# Recognition of a DUF1480 family protein by a nanobody

A tryptophan in a loop of the target, a DUF1480 family protein, marked the site studied here. It lay just beyond a short helix, in a surface that mixed hydrophobic side chains with aspartates. All structures and effects described came from a structure prediction model rather than measurement, and real binding may differ.

Target sequence: MTKTSVRIGQFEIDDAELQGDGPGERTLRIPCSSDPDLCMQLDAWDAETSIPALLNGEQSVLYREHYDEQTDTWILRLG

Starting nanobody sequence: EVQLVESGGGVVQPGGSLRLSCAASGFTDNTGHMYWYRQAAGIERELIASISTGGIANYVDSVKGRFTISRDNSENTMYLQMNSLRAEDTGLYYCARPRPVRPEEFLNQRQPKLYWGQGTLVTVSS

In silico complex, binder last:
């Protein structure tokens, strides 16, 4: 479990969790409680469309993968 | 065409109950949250409850314990059971769902864009 600072557009999240090993296997967990407005935006986001982001200040590309109902969390994969 | 249609509003005495419904149509993806907002005269619309696809509900403090949100995904319908109604609950009640936006809109603003219903009026009067 690795806490990650994430910036997506006007949103800054300090409690996202980065999981997985190596390229193509990493996911980012963003709890809806971290920013309900970001959660609403992710609800409407097309899964095929990339999301430019900064992870700990480094440019990355994210994609919406799935919503985890147990934890009320959007799961994004790193591209 | 995306549509949200609220129903179930009416006039009720304080302490009474009403059950609102929101029928959704035209959505190609039923993933995510649905929302209830209300608007009293002269006040901005306020979010009062949300429910996830899996049924996880959240409420603002002013309605917690009195209102219950639920959804029936097979009918594409969301409900709001309102109990112990008070005069301050009077207002126009809207269901809402986040609408897709262009990537540049998402990245340039914080406020989500929403689909709205027409609203259903709830009047709580003695």

Numbering ran sequentially along each chain, without an antibody scheme. At the start, the binder's CDR3 loop met target Trp45 and the adjoining helix, while CDR1 and CDR2 between them reached target Asp43, Tyr67 and Asp72. Each design made one substitution in the parent, the best binder up to that point.

## 1. p.Pro100Lys

The CDR3 substitution p.Pro100Lys left the binder's predicted hold on the target much tighter than that of the starting parent. Proline had only grazed target Ala44, whereas lysine lay against Ala44 and Trp45 and formed a salt bridge with Asp46. Its long hydrocarbon stem and charged tip probably suited this pairing of aromatic and acidic neighbours. Binder Thr31 also gained contact with target Tyr67, and binder Phe106 with target Ile51. Lys100 was carried forward.

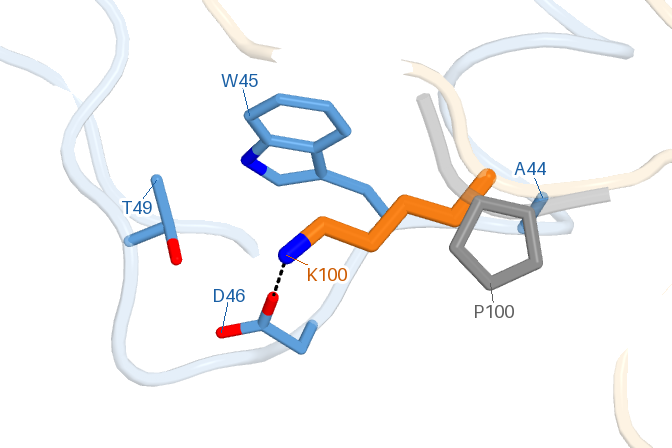
Close-up of p.Pro100Lys, with the old side chain gray, the new one orange, and target Ala44, Trp45, Asp46 and Thr49 blue. Only one of the repeated predictions is pictured each time, with dashes for its possible hydrogen bonds; some don't hold up in repeat predictions, and the text doesn't count them.

## 2. p.Asn108Gly

Benchmarked against the parent, p.Asn108Gly ranked lower for predicted binding. Both residues at this CDR3 position merely brushed target Gln10, and binder Pro112 gained contact with target Gln41, so the contacts did not explain the decline. Asparagine may have helped to shape the loop.

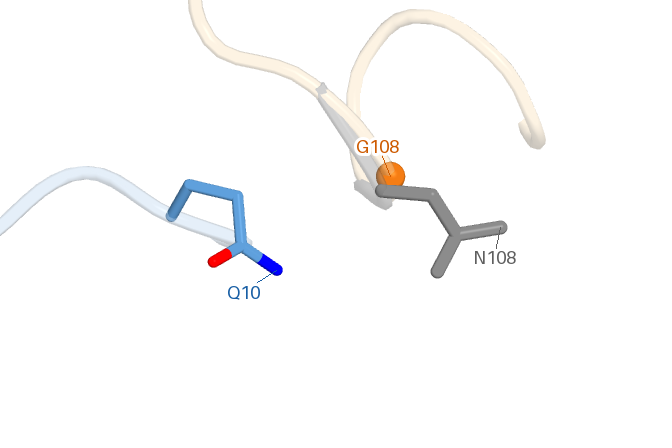
The p.Asn108Gly substitution beside target Gln10.

## 3. p.Val101Gln

Predicted affinity for p.Val101Gln fell steeply. Like valine, glutamine made only marginal contact from CDR3 with target Gln41 and Trp45. Over in CDR1, however, Thr31 lost its packing against target Tyr67 and Trp74, which suggested a change in how the binder sat.

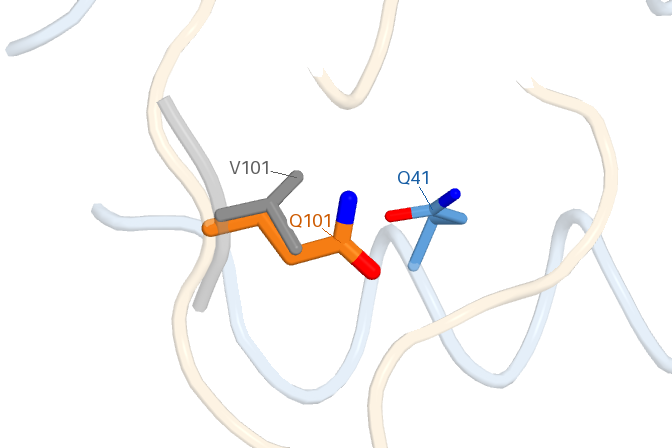
The p.Val101Gln substitution beside target Gln41.

## 4. p.Asn108Tyr

With p.Asn108Tyr, the modelled hold was much looser than the parent's. The aromatic ring added nothing to the faint contact with target Gln10. Binder Asp29 lost the salt bridge it had made to target Arg64 in the parent, and binder Thr31 parted from target Tyr67 and Trp74, so the cost appeared to be indirect.

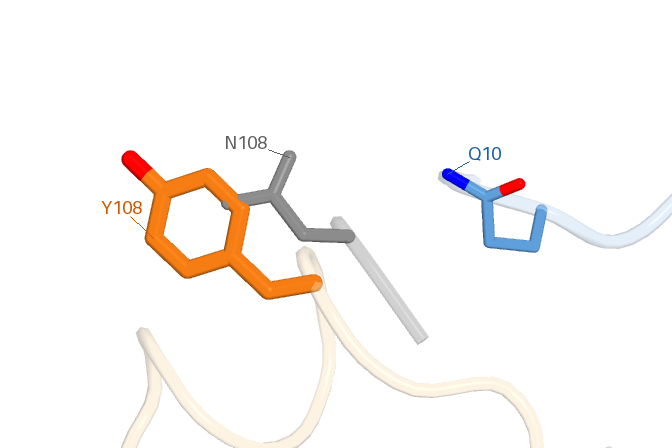
Close-up of p.Asn108Tyr with target Gln10.

## 5. p.Arg110Gln

Set against the parent, p.Arg110Gln ranked lower for computed binding. The CDR3 arginine had rested on target Gln10 and Phe11 and formed salt bridges with Asp35 and Asp37; the shorter, neutral glutamine kept only Gln10. Some CDR1 contacts also lapsed. New hydrogen bonds, from binder Tyr35 to target Asp43 and binder Gln109 to target Gln41, apparently did not make up for these losses.

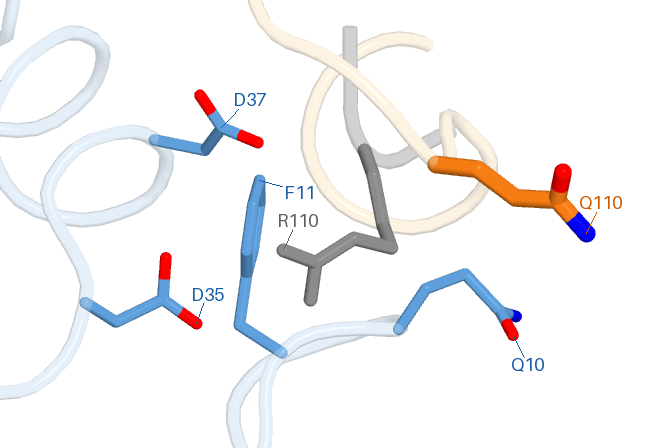
The p.Arg110Gln substitution among target Gln10, Phe11, Asp35 and Asp37.

## 6. p.Lys100Ile

Predicted affinity for p.Lys100Ile dropped sharply. The binder could not be placed reliably, leaving the new contacts unknown. A branched, uncharged side chain could not have reproduced lysine's salt bridge to target Asp46, a plausible part of the loss.

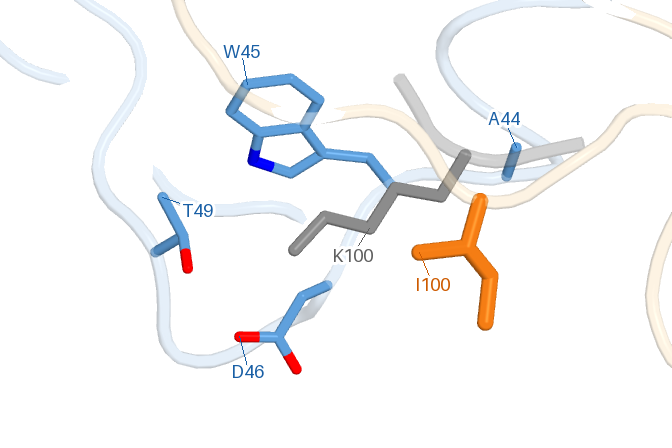
Close-up of p.Lys100Ile with target Ala44, Trp45, Asp46 and Thr49.

## 7. p.His33Tyr

In CDR1, p.His33Tyr left the expected hold far looser than the parent's. Histidine had nestled against target Cys32, Asp43 and Tyr67, with hydrogen bonds to Asp43 and Asp72 and a backbone hydrogen bond to Asp43. No trustworthy complex emerged for tyrosine, whose larger ring, lacking histidine's nitrogens, probably fitted this polar network poorly.

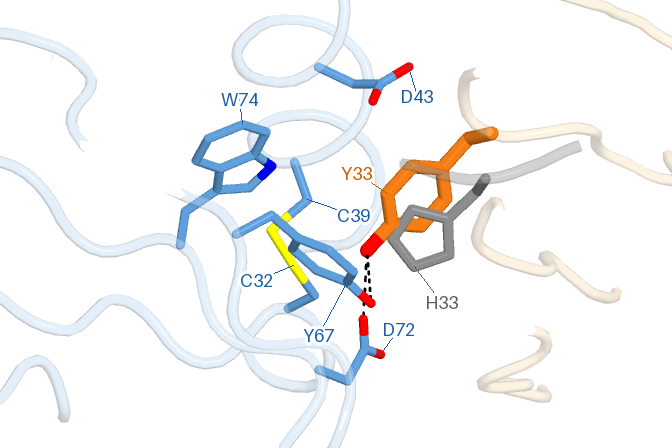
The p.His33Tyr substitution among target Cys32, Cys39, Asp43, Tyr67, Asp72 and Trp74.

## 8. p.Pro98Leu

Compared with the parent, p.Pro98Leu ranked far lower for predicted binding. Proline, near the start of CDR3, had sat against Met40 and Asp43 of the target helix. The leucine design's position on the target was uncertain, but the compact proline ring may have supplied both a close fit and a restraint on the loop.

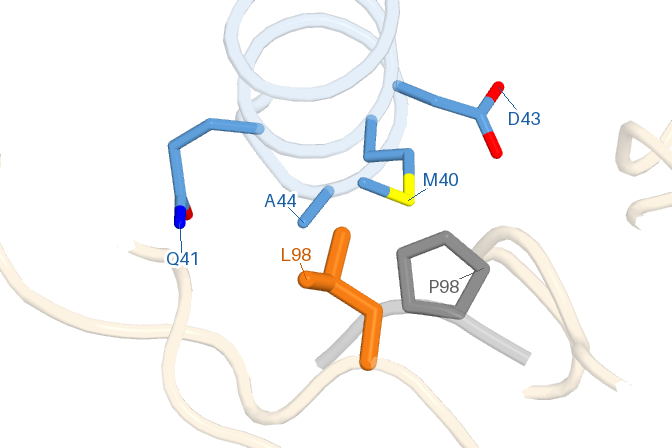
Close-up of p.Pro98Leu with target Met40, Gln41, Asp43 and Ala44.

## 9. p.Phe106Met

Computed affinity for p.Phe106Met went down greatly. The CDR3 phenylalanine had engaged a largely hydrophobic cluster of target Ile8, Phe11, Leu38, Gln41, Trp45 and Ile51. Methionine retained only Gln41 and Trp45, while binder Leu107 lost target Pro52 and binder Thr53 lost target Glu69. Hydrophobicity alone seemed insufficient without the breadth of a ring.

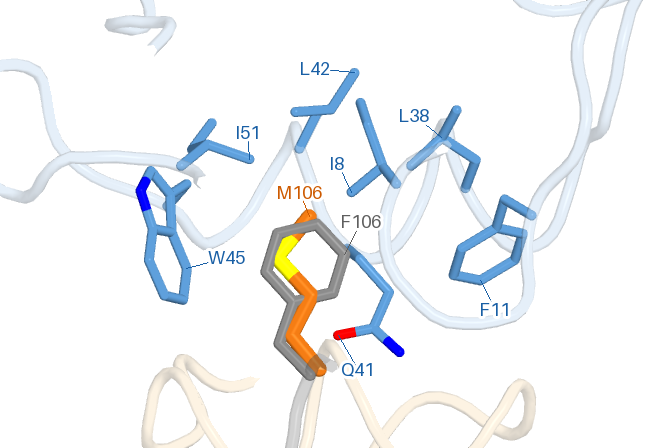
The p.Phe106Met substitution among target Ile8, Phe11, Leu38, Gln41, Leu42, Trp45 and Ile51.

## 10. p.Leu107Phe

The p.Leu107Phe substitution made the modelled grip much weaker than the parent's. This CDR3 leucine had leaned on target Gly9 and Pro52 and made a backbone hydrogen bond to Gln10. The rigid phenyl ring may have been too bulky there, although the predicted arrangement was too doubtful to show it.

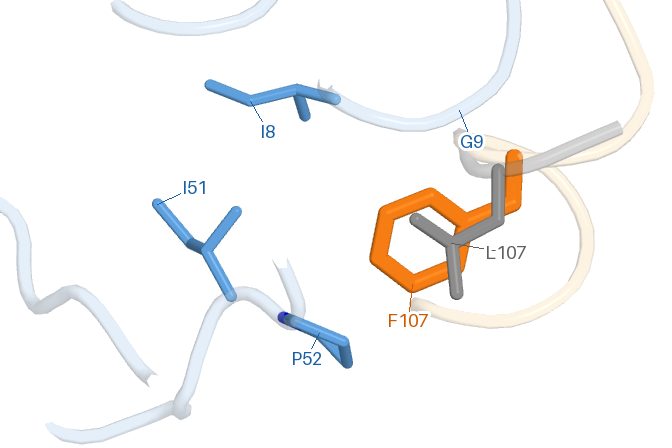
Close-up of p.Leu107Phe with target Ile8, Gly9, Ile51 and Pro52.

## 11. p.Pro98Lys

Benchmarked against the parent, p.Pro98Lys ranked far lower for modelled binding. Proline's contacts with target Met40 and Asp43 gave way to a complex too uncertain to interpret. A nearby aspartate was not enough to favor a positive charge, perhaps because lysine, like leucine, gave up proline's compactness and rigidity.

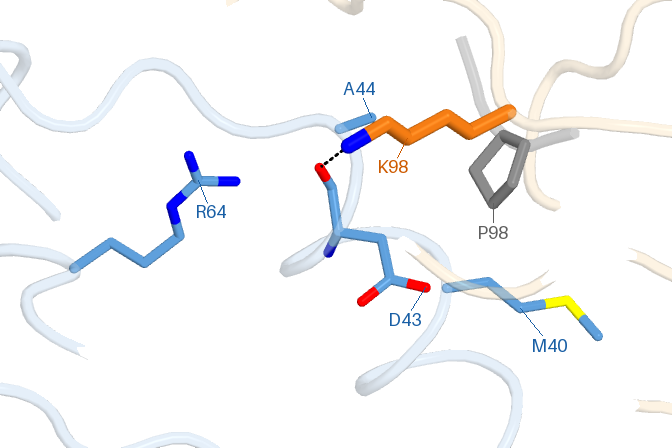
The p.Pro98Lys substitution among target Met40, Asp43, Ala44 and Arg64.

## 12. p.Lys100Ala

Predicted affinity for p.Lys100Ala fell a long way. Alanine still touched target Ala44 but reached neither Trp45 nor Asp46, and binder Phe106 lost target Ile51. This suggested that the earlier gain had come from lysine's reach and charge rather than from simply removing proline.

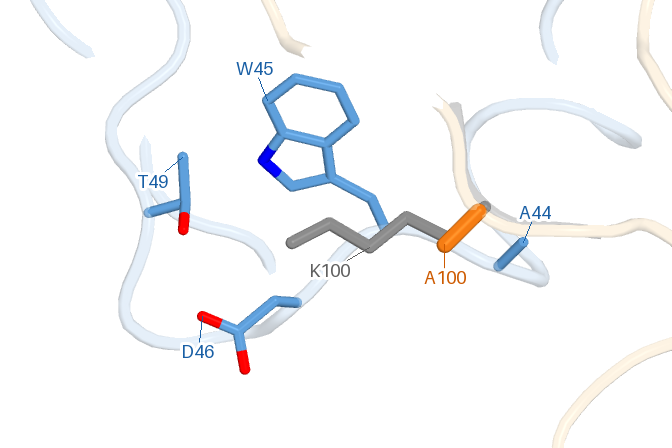
Close-up of p.Lys100Ala with target Ala44, Trp45, Asp46 and Thr49.

## 13. p.Val101Thr

With p.Val101Thr, the predicted hold was far looser than the parent's. Threonine formed a hydrogen bond to target Gln41 and settled against Trp45, both of which valine had only skimmed, and binder Pro112 gained target Gln41. Yet binder Asp29 lost target Arg64, and binder Thr31 lost target Tyr67 and Trp74. Both polar replacements for valine had thus cost CDR1 contacts, which here may have outweighed the local gains.

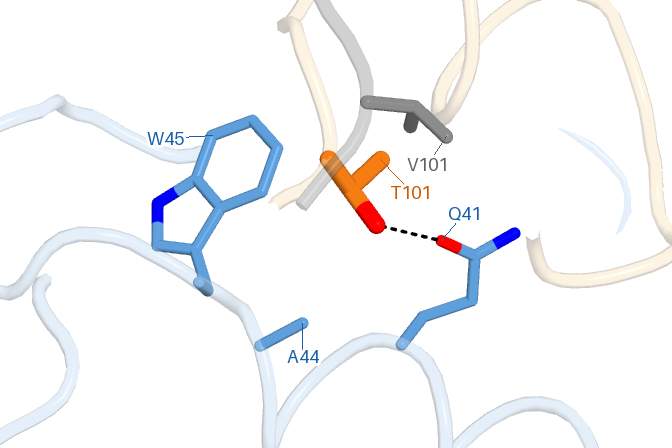
The p.Val101Thr substitution beside target Gln41, Ala44 and Trp45.

## 14. p.Gly54Ala

Relative to the parent, p.Gly54Ala in CDR2 ranked lower for predicted binding. The added methyl group turned a glancing approach to target Glu69 into packing, but binder Asp29, Thr31 and His33 lost target Arg64, Tyr67 and Cys32, respectively. Even this small addition may have nudged CDR1 aside.

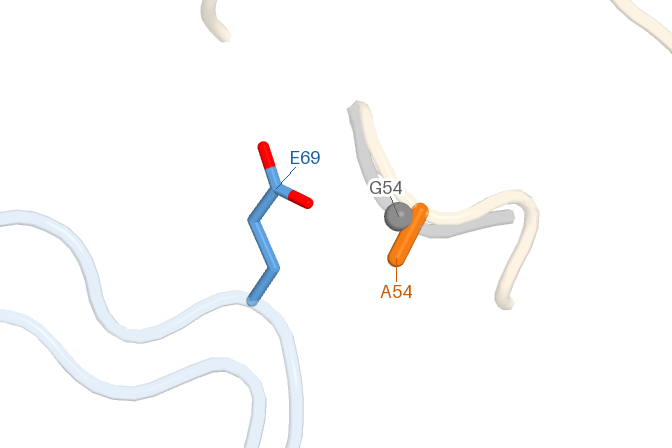
Close-up of p.Gly54Ala with target Glu69.

## 15. p.Leu114Glu

Expected affinity for p.Leu114Glu declined sharply. Leucine, late in CDR3, had scarcely met target Met40, and the glutamate design had no dependable placement, so contacts offered little explanation. An added negative charge near an acidic surface, or poorer support for the loop, could have contributed.

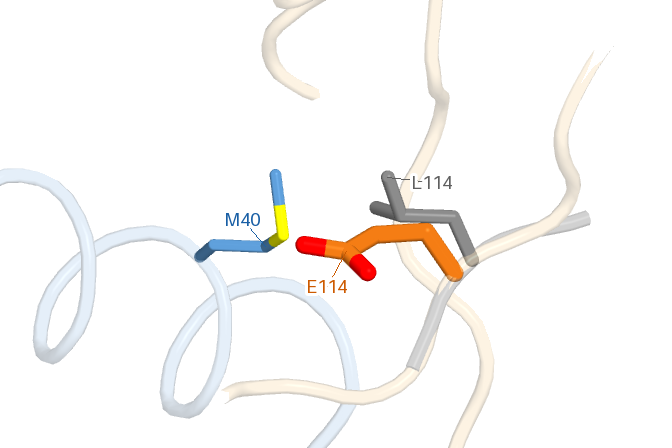
The p.Leu114Glu substitution beside target Met40.

## 16. p.His33Lys

The p.His33Lys substitution left the computed hold looser than the parent's. Lysine kept target Tyr67 and formed a salt bridge with Asp72, but gave up Cys32 and Asp43. Binder Tyr35 and Ser52 gained hydrogen bonds to target Asp43 and Glu69, respectively, while binder Asp29 and Thr31 lost contacts. Histidine's ability to link both aspartates seemed worth more than a charge paired with one.

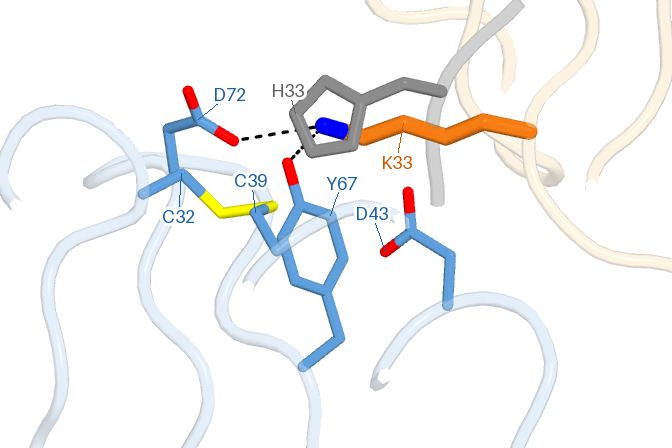
Close-up of p.His33Lys with target Cys32, Cys39, Asp43, Tyr67 and Asp72.

## 17. p.Pro103Leu

Set against the parent, p.Pro103Leu ranked higher for predicted binding. Leucine preserved this CDR3 position's contact with target Trp45 and extended to Pro52, with no contacts lost elsewhere. The longer side chain probably covered more nonpolar surface. Leu103 was carried forward with Lys100 in the new parent.

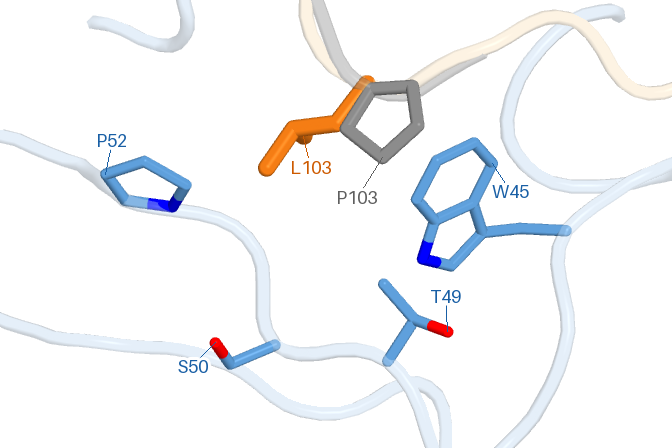
The p.Pro103Leu substitution among target Trp45, Thr49, Ser50 and Pro52.

## 18. p.Leu107Glu

Predicted affinity for p.Leu107Glu went down from that of the new parent. Glutamate kept the backbone hydrogen bond to target Gln10 and the contact with Pro52, but lost Gly9. A carboxylate probably suited this nonpolar spot less well; taken with the phenylalanine result, this pointed to a preference for a medium-sized aliphatic side chain.

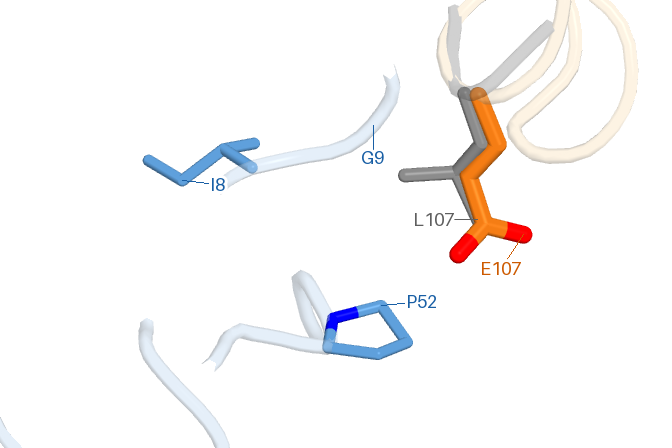
Close-up of p.Leu107Glu with target Ile8, Gly9 and Pro52.

## 19. p.Tyr35Asn

In CDR1, p.Tyr35Asn left the modelled hold looser than the parent's. Tyrosine had lain against target Met40, which asparagine hardly reached. Methionine associates readily with aromatic rings, and the small amide probably offered too little surface in exchange.

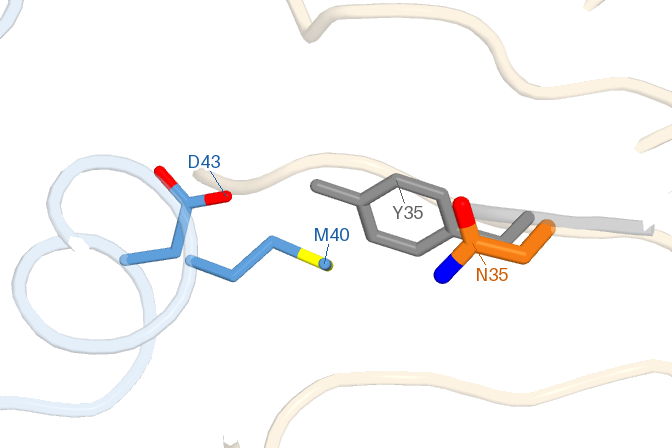
The p.Tyr35Asn substitution beside target Met40 and Asp43.

## What the predictions favored

The best design combined p.Pro100Lys and p.Pro103Leu. It ranked far above the start for predicted binding, and its interface was modelled with confidence.

Final nanobody sequence: EVQLVESGGGVVQPGGSLRLSCAASGFTDNTGHMYWYRQAAGIERELIASISTGGIANYVDSVKGRFTISRDNSENTMYLQMNSLRAEDTGLYYCARPRKVRLEEFLNQRQPKLYWGQGTLVTVSS

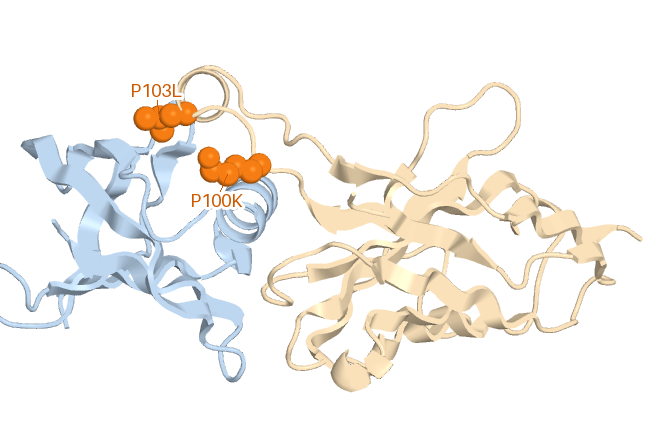
The whole final complex, with the target pale blue, the binder pale orange, and the substituted Lys100 and Leu103 side chains as orange spheres.

Around target Trp45 and its hydrophobic neighbours, the predictions favored closely fitted nonpolar side chains from CDR3: an aromatic ring at binder position 106 and leucines at 103 and 107. They favored long, positive side chains where these could reach aspartates, with binder Lys100 meeting target Asp46 and binder Arg110 meeting target Asp35 and Asp37. Along the target helix, they preferred the binder's compact Pro98 and aromatic Tyr35 against target Met40, and binder His33 linking target Asp43 and Asp72.

The predictions disfavored trimming those charged or aromatic side chains, adding bulk at binder positions 33, 54, 98 or 107, and placing glutamate at 107 or 114. They also favored keeping binder Val101 and Asn108, little as these touched the target. A new hydrogen bond or salt bridge was no assurance of better predicted binding, and both improvements extended the interface while leaving its existing contacts intact.